Mutating a minibinder against a Rieske iron-sulfur subunit

The starting design is a helical minibinder of 71 residues that sits mainly on loops of its target, the Rieske iron-sulfur subunit of the cytochrome bc1 complex from Actinomycetes.

Target sequence: MTDPPGIPRRTVLGCAAACALAASAGCSAGRAEDPAPFTAAATDIPVGGGVVYAERSTIITQPNPGEFQAFSTACPHQGCAVTEIRDGQLVCPCHGSRFRLADGSVERGPARDALSRRAIQVSGTDLRIT

Starting design: QPLTIETMYKEAKKFFLKNKKKYKDKKKLFKKMLKYNLKYFKKKGYDTKNLNDEEIYKLLEMYIKYFIENQ

In silico complex, binder last:
Amino acid sequence: MTDPPGIPRRTVLGCAAACALAASAGCSAGRAEDPAPFTAAATDIPVGGGVVYAERSTIITQPNPGEFQAFSTACPHQGCAVTEIRDGQLVCPCHGSRFRLADGSVERGPARDALSRRAIQVSGTDLRIT
Amino acid sequence: QPLTIETMYKEAKKFFLKNKKKYKDKKKLFKKMLKYNLKYFKKKGYDTKNLNDEEIYKLLEMYIKYFIENQ
């Protein structure tokens, strides 16, 4: 029995008004910390590459045909945004960390941890990120 | 049966693997694959109600180009 990933206990306290009314796990109204869900077009995501959605703090990749992955842009080294996709890699420009398209794992430091994942679902030709 | 992205790339890969050695001209192979897969989806009666034709064409083109260029 583990806490859900990506939902720190301190931020649950930060959803004060909603949590004060209900002592349940249903504090969803105060979960402004999770990026809002959005939809992207599969036609926009090149195979062997990806697209940075800076306003959504999200990268969507297609490492192999029909295989879609989504990651946070937050570089785990020092929190810079991953803003570049070059030579088949996700690149943080601050200190040159590079991450794999397929799973966000570190290909080149100084970052030591993978990019955080976002859930992604394919519906028709739409990609739903949550 | 709805036409899915999975069906598009799987059928493109299948045709490519079966025919890649038969066509030395990559441009001819590309045109053959595109024509074949579009006919195949129509013949099989795939439902495309939730897809516009431009999206189908772009995805199929993307996957066919990938297989030809990364052989």

The binder's third helix supplies most of the interface. Its Glu55, Lys58 and Leu59 gather around target Thr43, its Met62 lies against target Thr43, Ile45, Pro46 and Val47, and its Tyr63, Tyr66 and Phe67 meet target Pro65. From the first helix, Ile5 reaches target Phe68 and Thr125, and Tyr9 touches target Pro65 and Gly66. In a binder loop, Leu51 rests on target Gly124 and Thr125.

All structures and changes in binding described here come from computation, and none has been measured. Mutations are always in the binder, and each mutant is compared with the parent sequence, meaning the best design so far.

1. What does M62R do in the third helix? Result: The mutant is predicted to bind far worse. Methionine lies along the largely nonpolar patch at target Ile45, Pro46 and Val47, whereas with arginine the binder cannot be placed reliably. A charged group probably suits this patch poorly.

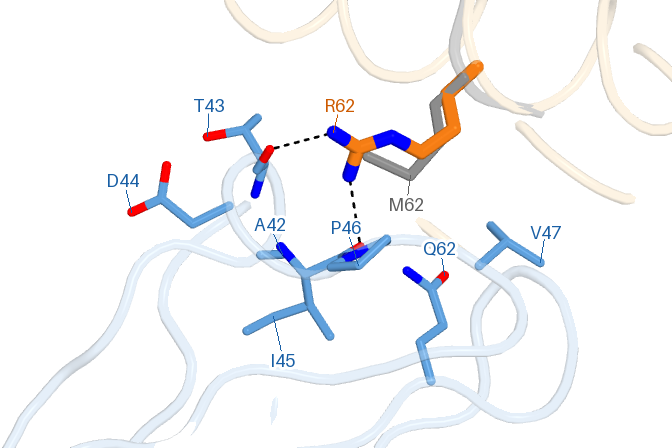
M62R beside target Ile45, Pro46 and Val47, with the old side chain in gray, the new one in orange and target residues in blue. Each close-up shows one of several predicted models, with close polar atoms joined by dashes; the text counts only contacts that most of the models share.

2. How does L59R, one turn earlier, fare? Result: It is predicted to diminish binding greatly. Leucine touches target Ala42, Thr43 and Thr125, and the mutant has no dependable bound arrangement. These small target side chains may accommodate leucine much more readily than a long, charged residue.

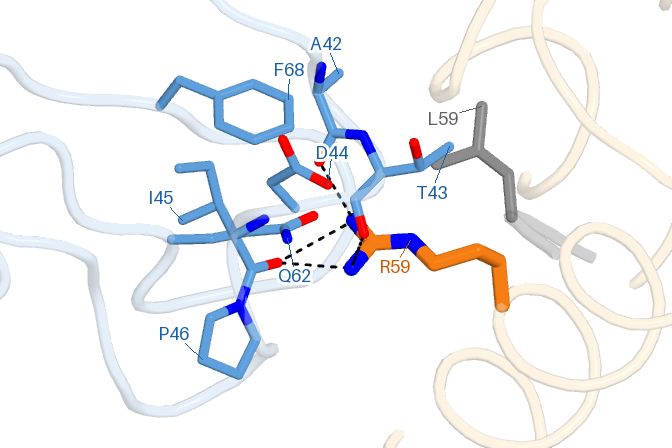
L59R with target Ala42, Thr43 and Phe68 nearby.

3. What follows from shortening an acidic side chain in the third helix with E55D? Result: The mutant is predicted to bind better and becomes the parent sequence. Aspartate keeps the contact with target Thr43 but gives up glutamate's packing and hydrogen bond with target Thr125. The contacts alone do not explain the gain.

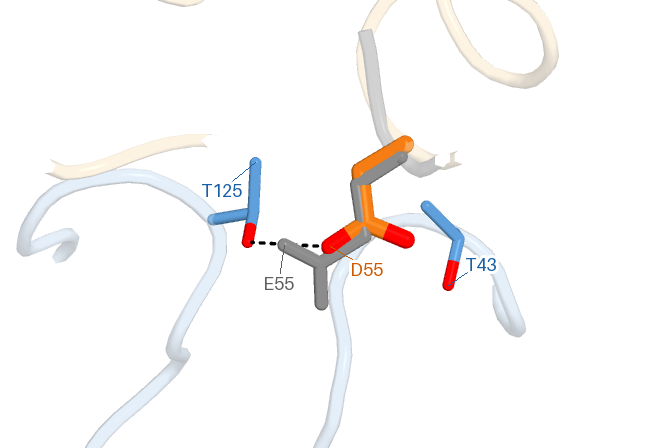
E55D next to target Thr43 and Thr125.

4. What happens when N50M, D55A and Y63Q are combined? Result: Predicted binding is far worse. Binder Met50 gains contact with target Ser123 and Gly124, but Ala55 only grazes the surface. Binder Gln63 keeps target Pro65 while losing tyrosine's contacts with target Val47 and Gln62, including a hydrogen bond to the latter. The losses may outweigh the gains, though no single mutation can be blamed.

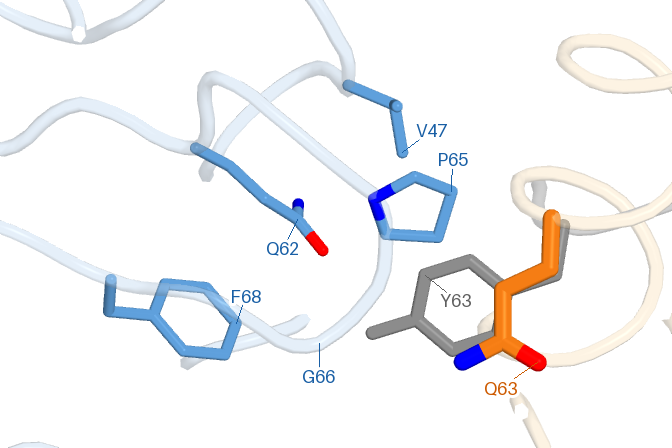
Y63Q among target Val47, Gln62 and Pro65.

5. How do N50L, K58S and Y66L affect the design? Result: Together they are predicted to diminish binding sharply. In the parent sequence, Lys58 touches target Thr43, Tyr66 covers target Val47 and Pro65, and Asn50 has no lasting contact. No convincing complex emerges for the mutant, perhaps because two contacting side chains shrink at once.

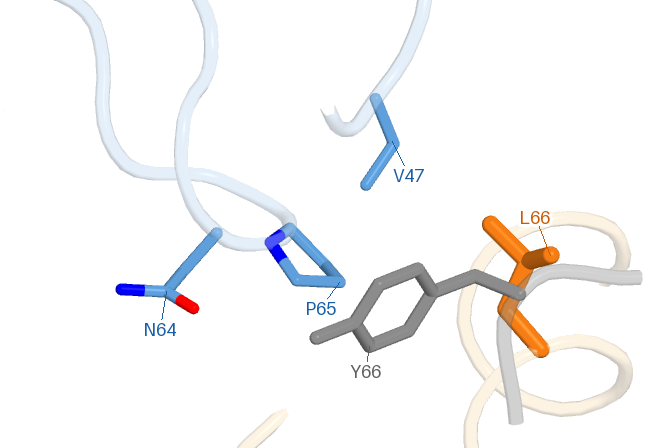
Y66L near target Val47, Asn64 and Pro65.

6. What is the effect of removing a hydroxyl with Y63F? Result: The mutant is predicted to bind worse. The ring still meets target Val47 and Pro65 and now touches Gly66, but it cannot hydrogen bond to target Gln62. Binder Leu59 also loses target Thr125. This single mutation suggests that the hydroxyl helps in this setting.

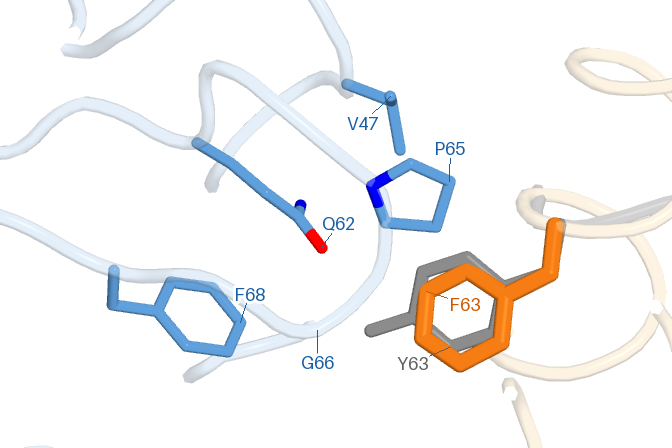
Y63F with target Val47, Gln62, Pro65 and Gly66.

7. What do L59Y, Y63R and Y66R do to the third helix's interface? Result: Binding is predicted to be far worse. A bulky ring replaces the leucine beside target Ala42 and Thr43, and two positive charges replace the rings over target Val47 and Pro65. Crowding and charge are plausible causes, but the mutant's placement is too uncertain to tell.

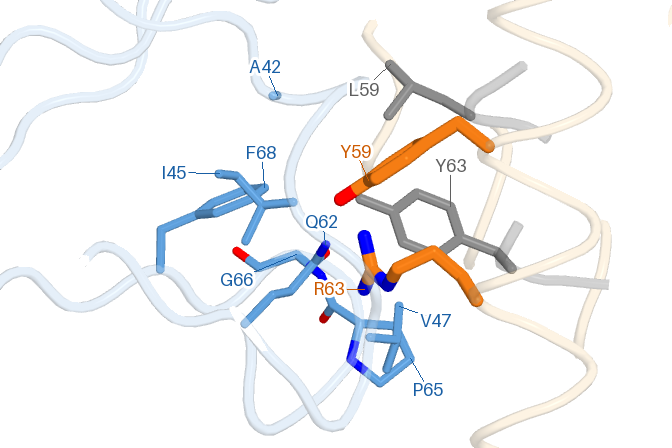
L59Y and Y63R laid onto the parent sequence's pose, near target Ala42, Val47, Gln62 and Pro65.

8. How does a mutant with N50F, M62Y and Y66H compare? Result: It is predicted to bind much worse, with no trustworthy position on the target. The flexible methionine against target Thr43 and Val47 becomes a rigid ring, while the ring over target Pro65 becomes smaller and more polar. Either could spoil the fit, and the loop mutation may also contribute.

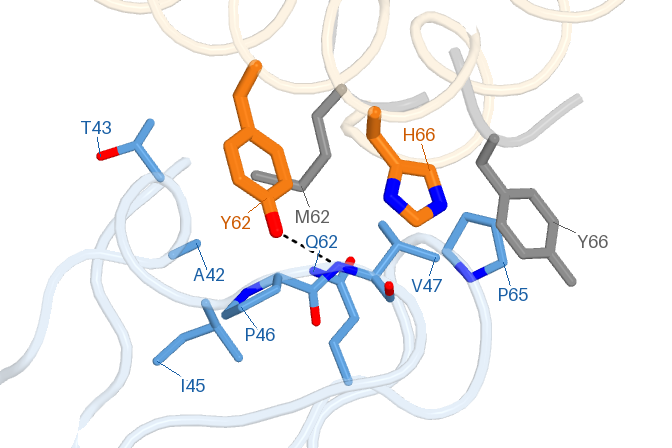
M62Y and Y66H beside target Thr43, Pro46, Val47 and Pro65.

9. What comes of I5T, L59N and Y63M? Result: The set is predicted to diminish binding severely. Polar side chains replace the nonpolar ones facing target Phe68 and Ala42, and methionine lacks the hydroxyl that bonds to target Gln62. The model settles on no reliable complex, possibly because several parts of the interface weaken together.

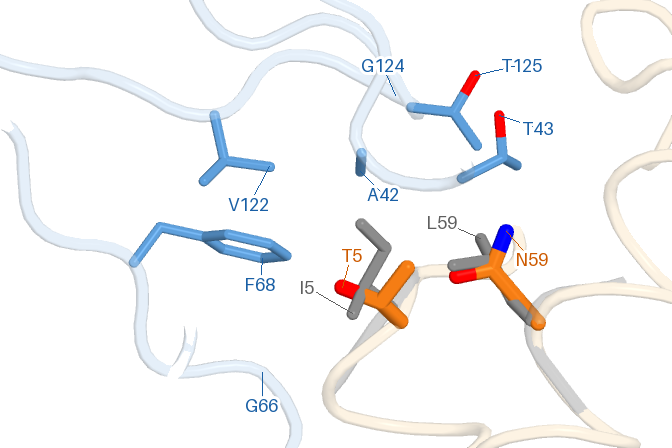
I5T and L59N superimposed on the parent sequence's pose, with target Ala42, Thr43, Phe68 and Thr125.

10. Where do L51Y, D55E and Y63F lead? Result: This mutant is predicted to bind worse. Binder Tyr51 keeps leucine's partners, target Gly124 and Thr125. Binder Glu55 regains its hydrogen bond to target Thr125, while Phe63 loses the one to target Gln62. The outcome agrees with the earlier single mutations, which favor aspartate at 55 and tyrosine at 63.

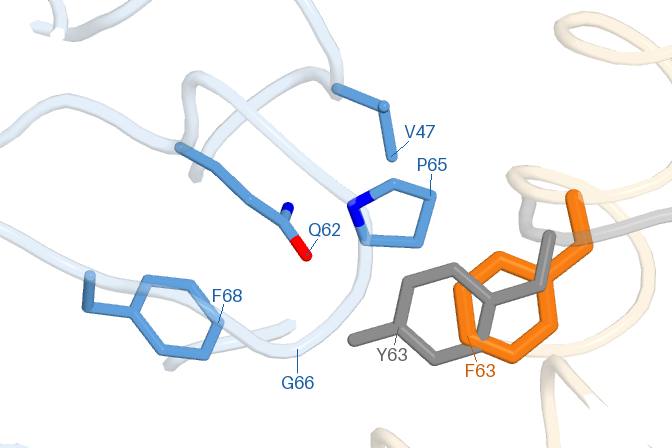
Y63F facing target Val47, Gln62 and Pro65.

11. What if three aromatic positions change through Y63Q, Y66F and F67M? Result: Predicted binding is essentially unchanged, and the parent sequence stays. Binder Gln63 touches only target Pro65, binder Phe66 still covers target Val47 and Pro65, and Met67 makes no persistent contact. The contacts do not explain why these losses are tolerated, but Tyr63 appears replaceable in some combinations.

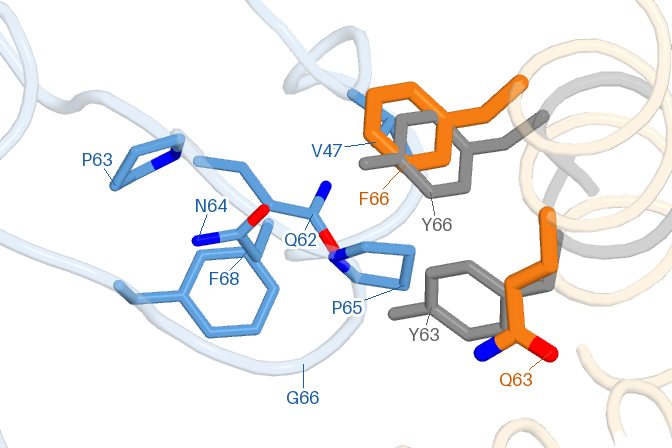
Y66F and Y63Q around target Val47, Gln62 and Pro65.

12. What do E6Q and T7V in the first helix do alongside L51F in the loop? Result: They are predicted to boost binding, and all three enter the parent sequence. Unlike the glutamate it replaces, binder Gln6 hydrogen bonds to the backbone of target Gly66. Binder Phe51 sets a larger side chain against target Gly124 and Thr125, while position 7 still has no regular partner. The new bond or the ring may account for the gain, which comes even though binder Tyr63 loses its contact with target Val47 and its hydrogen bond to target Gln62.

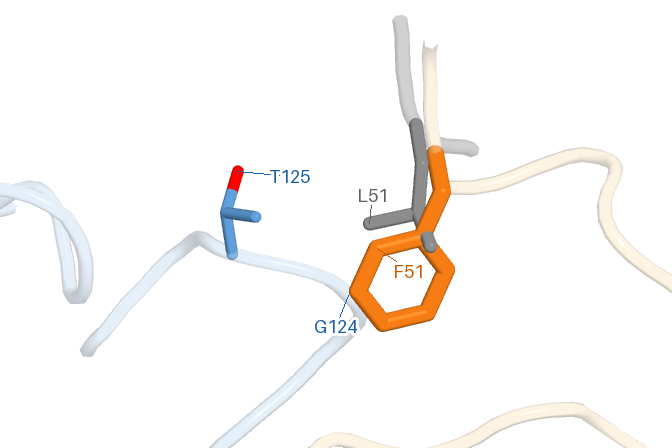
L51F against target Gly124 and Thr125.

13. How does the design respond to N50G, E61K and Y66W? Result: It is predicted to bind better, and all three mutations carry forward. Where asparagine only brushes the surface, binder Gly50 hydrogen bonds through its backbone to target Thr125, perhaps because glycine lets the loop bend more freely. Binder Trp66 spreads a larger ring over target Val47 and Pro65, and Lys61 makes no stable contact. Binder Tyr63 also recovers target Val47 and its bond to target Gln62. The share of each mutation is unknown.

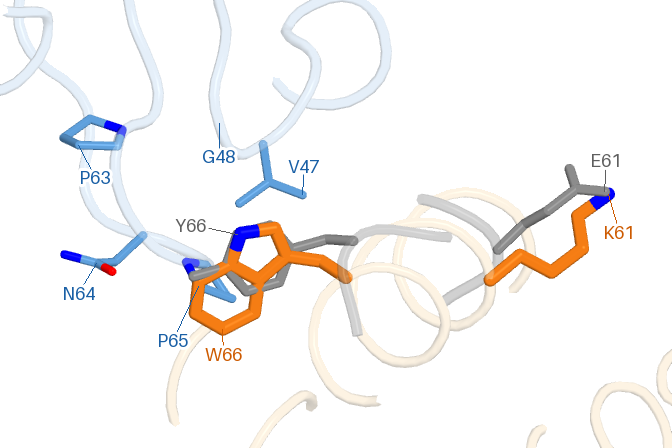
Y66W and E61K, shown with target Val47, Gly48 and Pro65.

14. What is the outcome of K49S, M62Q and Y63L? Result: The mutant is predicted to bind far worse. Binder Gln62 trades packing against target Pro46 and Val47 for hydrogen bonds to the backbone of target Thr43 and Ile45. Binder Leu63 retains only target Pro65. In the loop, Ser49 loses a faint contact and Gly50 loses its bonds to target Thr125. The new polar contacts apparently cannot make up the difference.

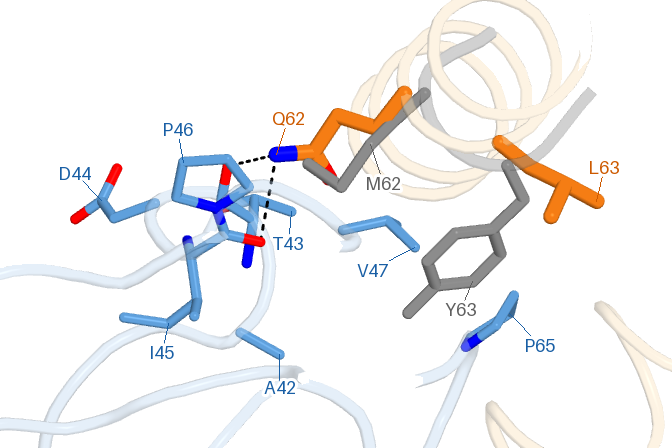
M62Q and Y63L near target Thr43, Ile45, Val47 and Pro65.

15. How do I5A, Y63F and W66H act together? Result: They are predicted to diminish binding greatly. Binder Ala5 no longer reaches target Phe68, and Phe63 lacks tyrosine's hydrogen bonds to target Gln62 and Gly66. Binder His66 still meets target Val47 and Pro65, with a smaller ring. Reduced nonpolar coverage and lost bonds probably add up.

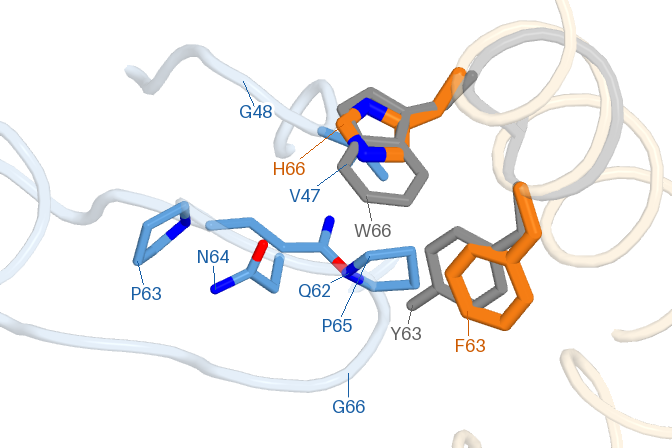
Y63F and W66H alongside target Val47, Gln62, Pro65 and Gly66.

16. What happens with D55G, L59R and W66K? Result: Much worse binding is predicted, and the binder's position becomes uncertain. In the parent sequence, Asp55 and Leu59 touch target Thr43, and Trp66 covers target Val47 and Pro65. L59R is very damaging alone in an earlier mutant and may suffice here, although glycine could also loosen the helix and lysine offers no ring.

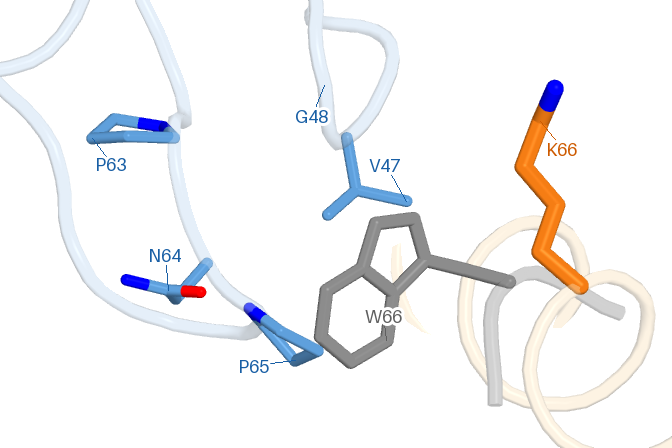
W66K overlaid on the parent sequence's pose, beside target Val47, Gly48 and Pro65.

17. What do Y9F, G50E and L59V change? Result: The mutant is predicted to bind far worse. Binder Phe9 keeps the contact with target Pro65, but Glu50 lacks glycine's backbone bonds to target Thr125, and the shorter Val59 scarcely reaches target Thr43. The latter two mutations seem the likelier causes, though neither is tested alone.

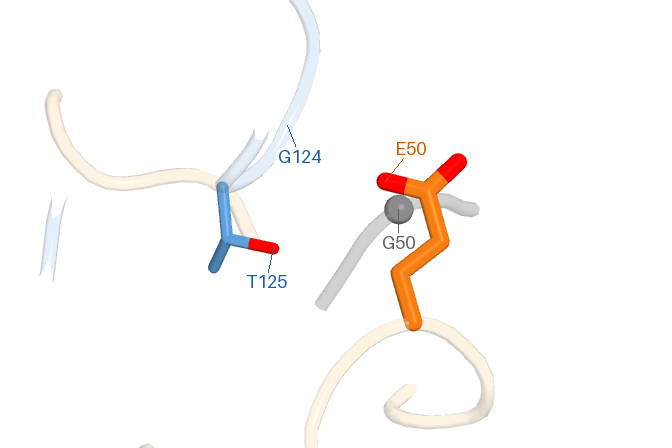
G50E by target Gly124 and Thr125.

The best design overall is mutant 13, which carries E6Q, T7V, N50G, L51F, E55D, E61K and Y66W. It is predicted to bind far better than the starting design, and its interface is modelled with confidence.

Final design: QPLTIQVMYKEAKKFFLKNKKKYKDKKKLFKKMLKYNLKYFKKKGYDTKGFNDEDIYKLLKMYIKWFIENQ

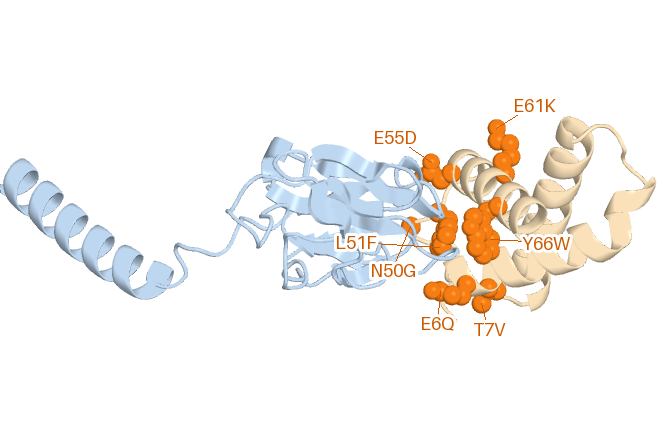
The whole final complex, with the target in pale blue, the binder in pale orange and side chains that differ from the start as orange spheres.

Against this target, the predictions favor a mostly nonpolar face on the binder's third helix. Leu59 sits against target Thr43, the flexible Met62 against target Pro46 and Val47, and a large aromatic residue at 66 over target Val47 and Pro65. Tyrosine is preferred at binder position 63, where it combines packing with hydrogen bonds to target Gln62 and the Gly66 backbone, although one combination tolerates glutamine. At binder position 55, aspartate is favored over glutamate.

Around that face, the predictions favor binder Ile5 against target Phe68, a ring at 9 beside target Pro65, and Gln6 bonding to the backbone of target Gly66. In the binder loop, they favor Gly50 and Phe51 along target Gly124 and Thr125. These preferences, like that for Trp66, rest on combined mutations and are less certain.

The clearest thing to avoid is arginine at binder position 59 or 62. Every other replacement tried at those two sites also belongs to a mutant predicted to bind far worse, as does every smaller residue at 5 and every charged residue, leucine or histidine at 66. An added hydrogen bond is no guarantee of better predicted binding, especially when nonpolar packing is given up for it.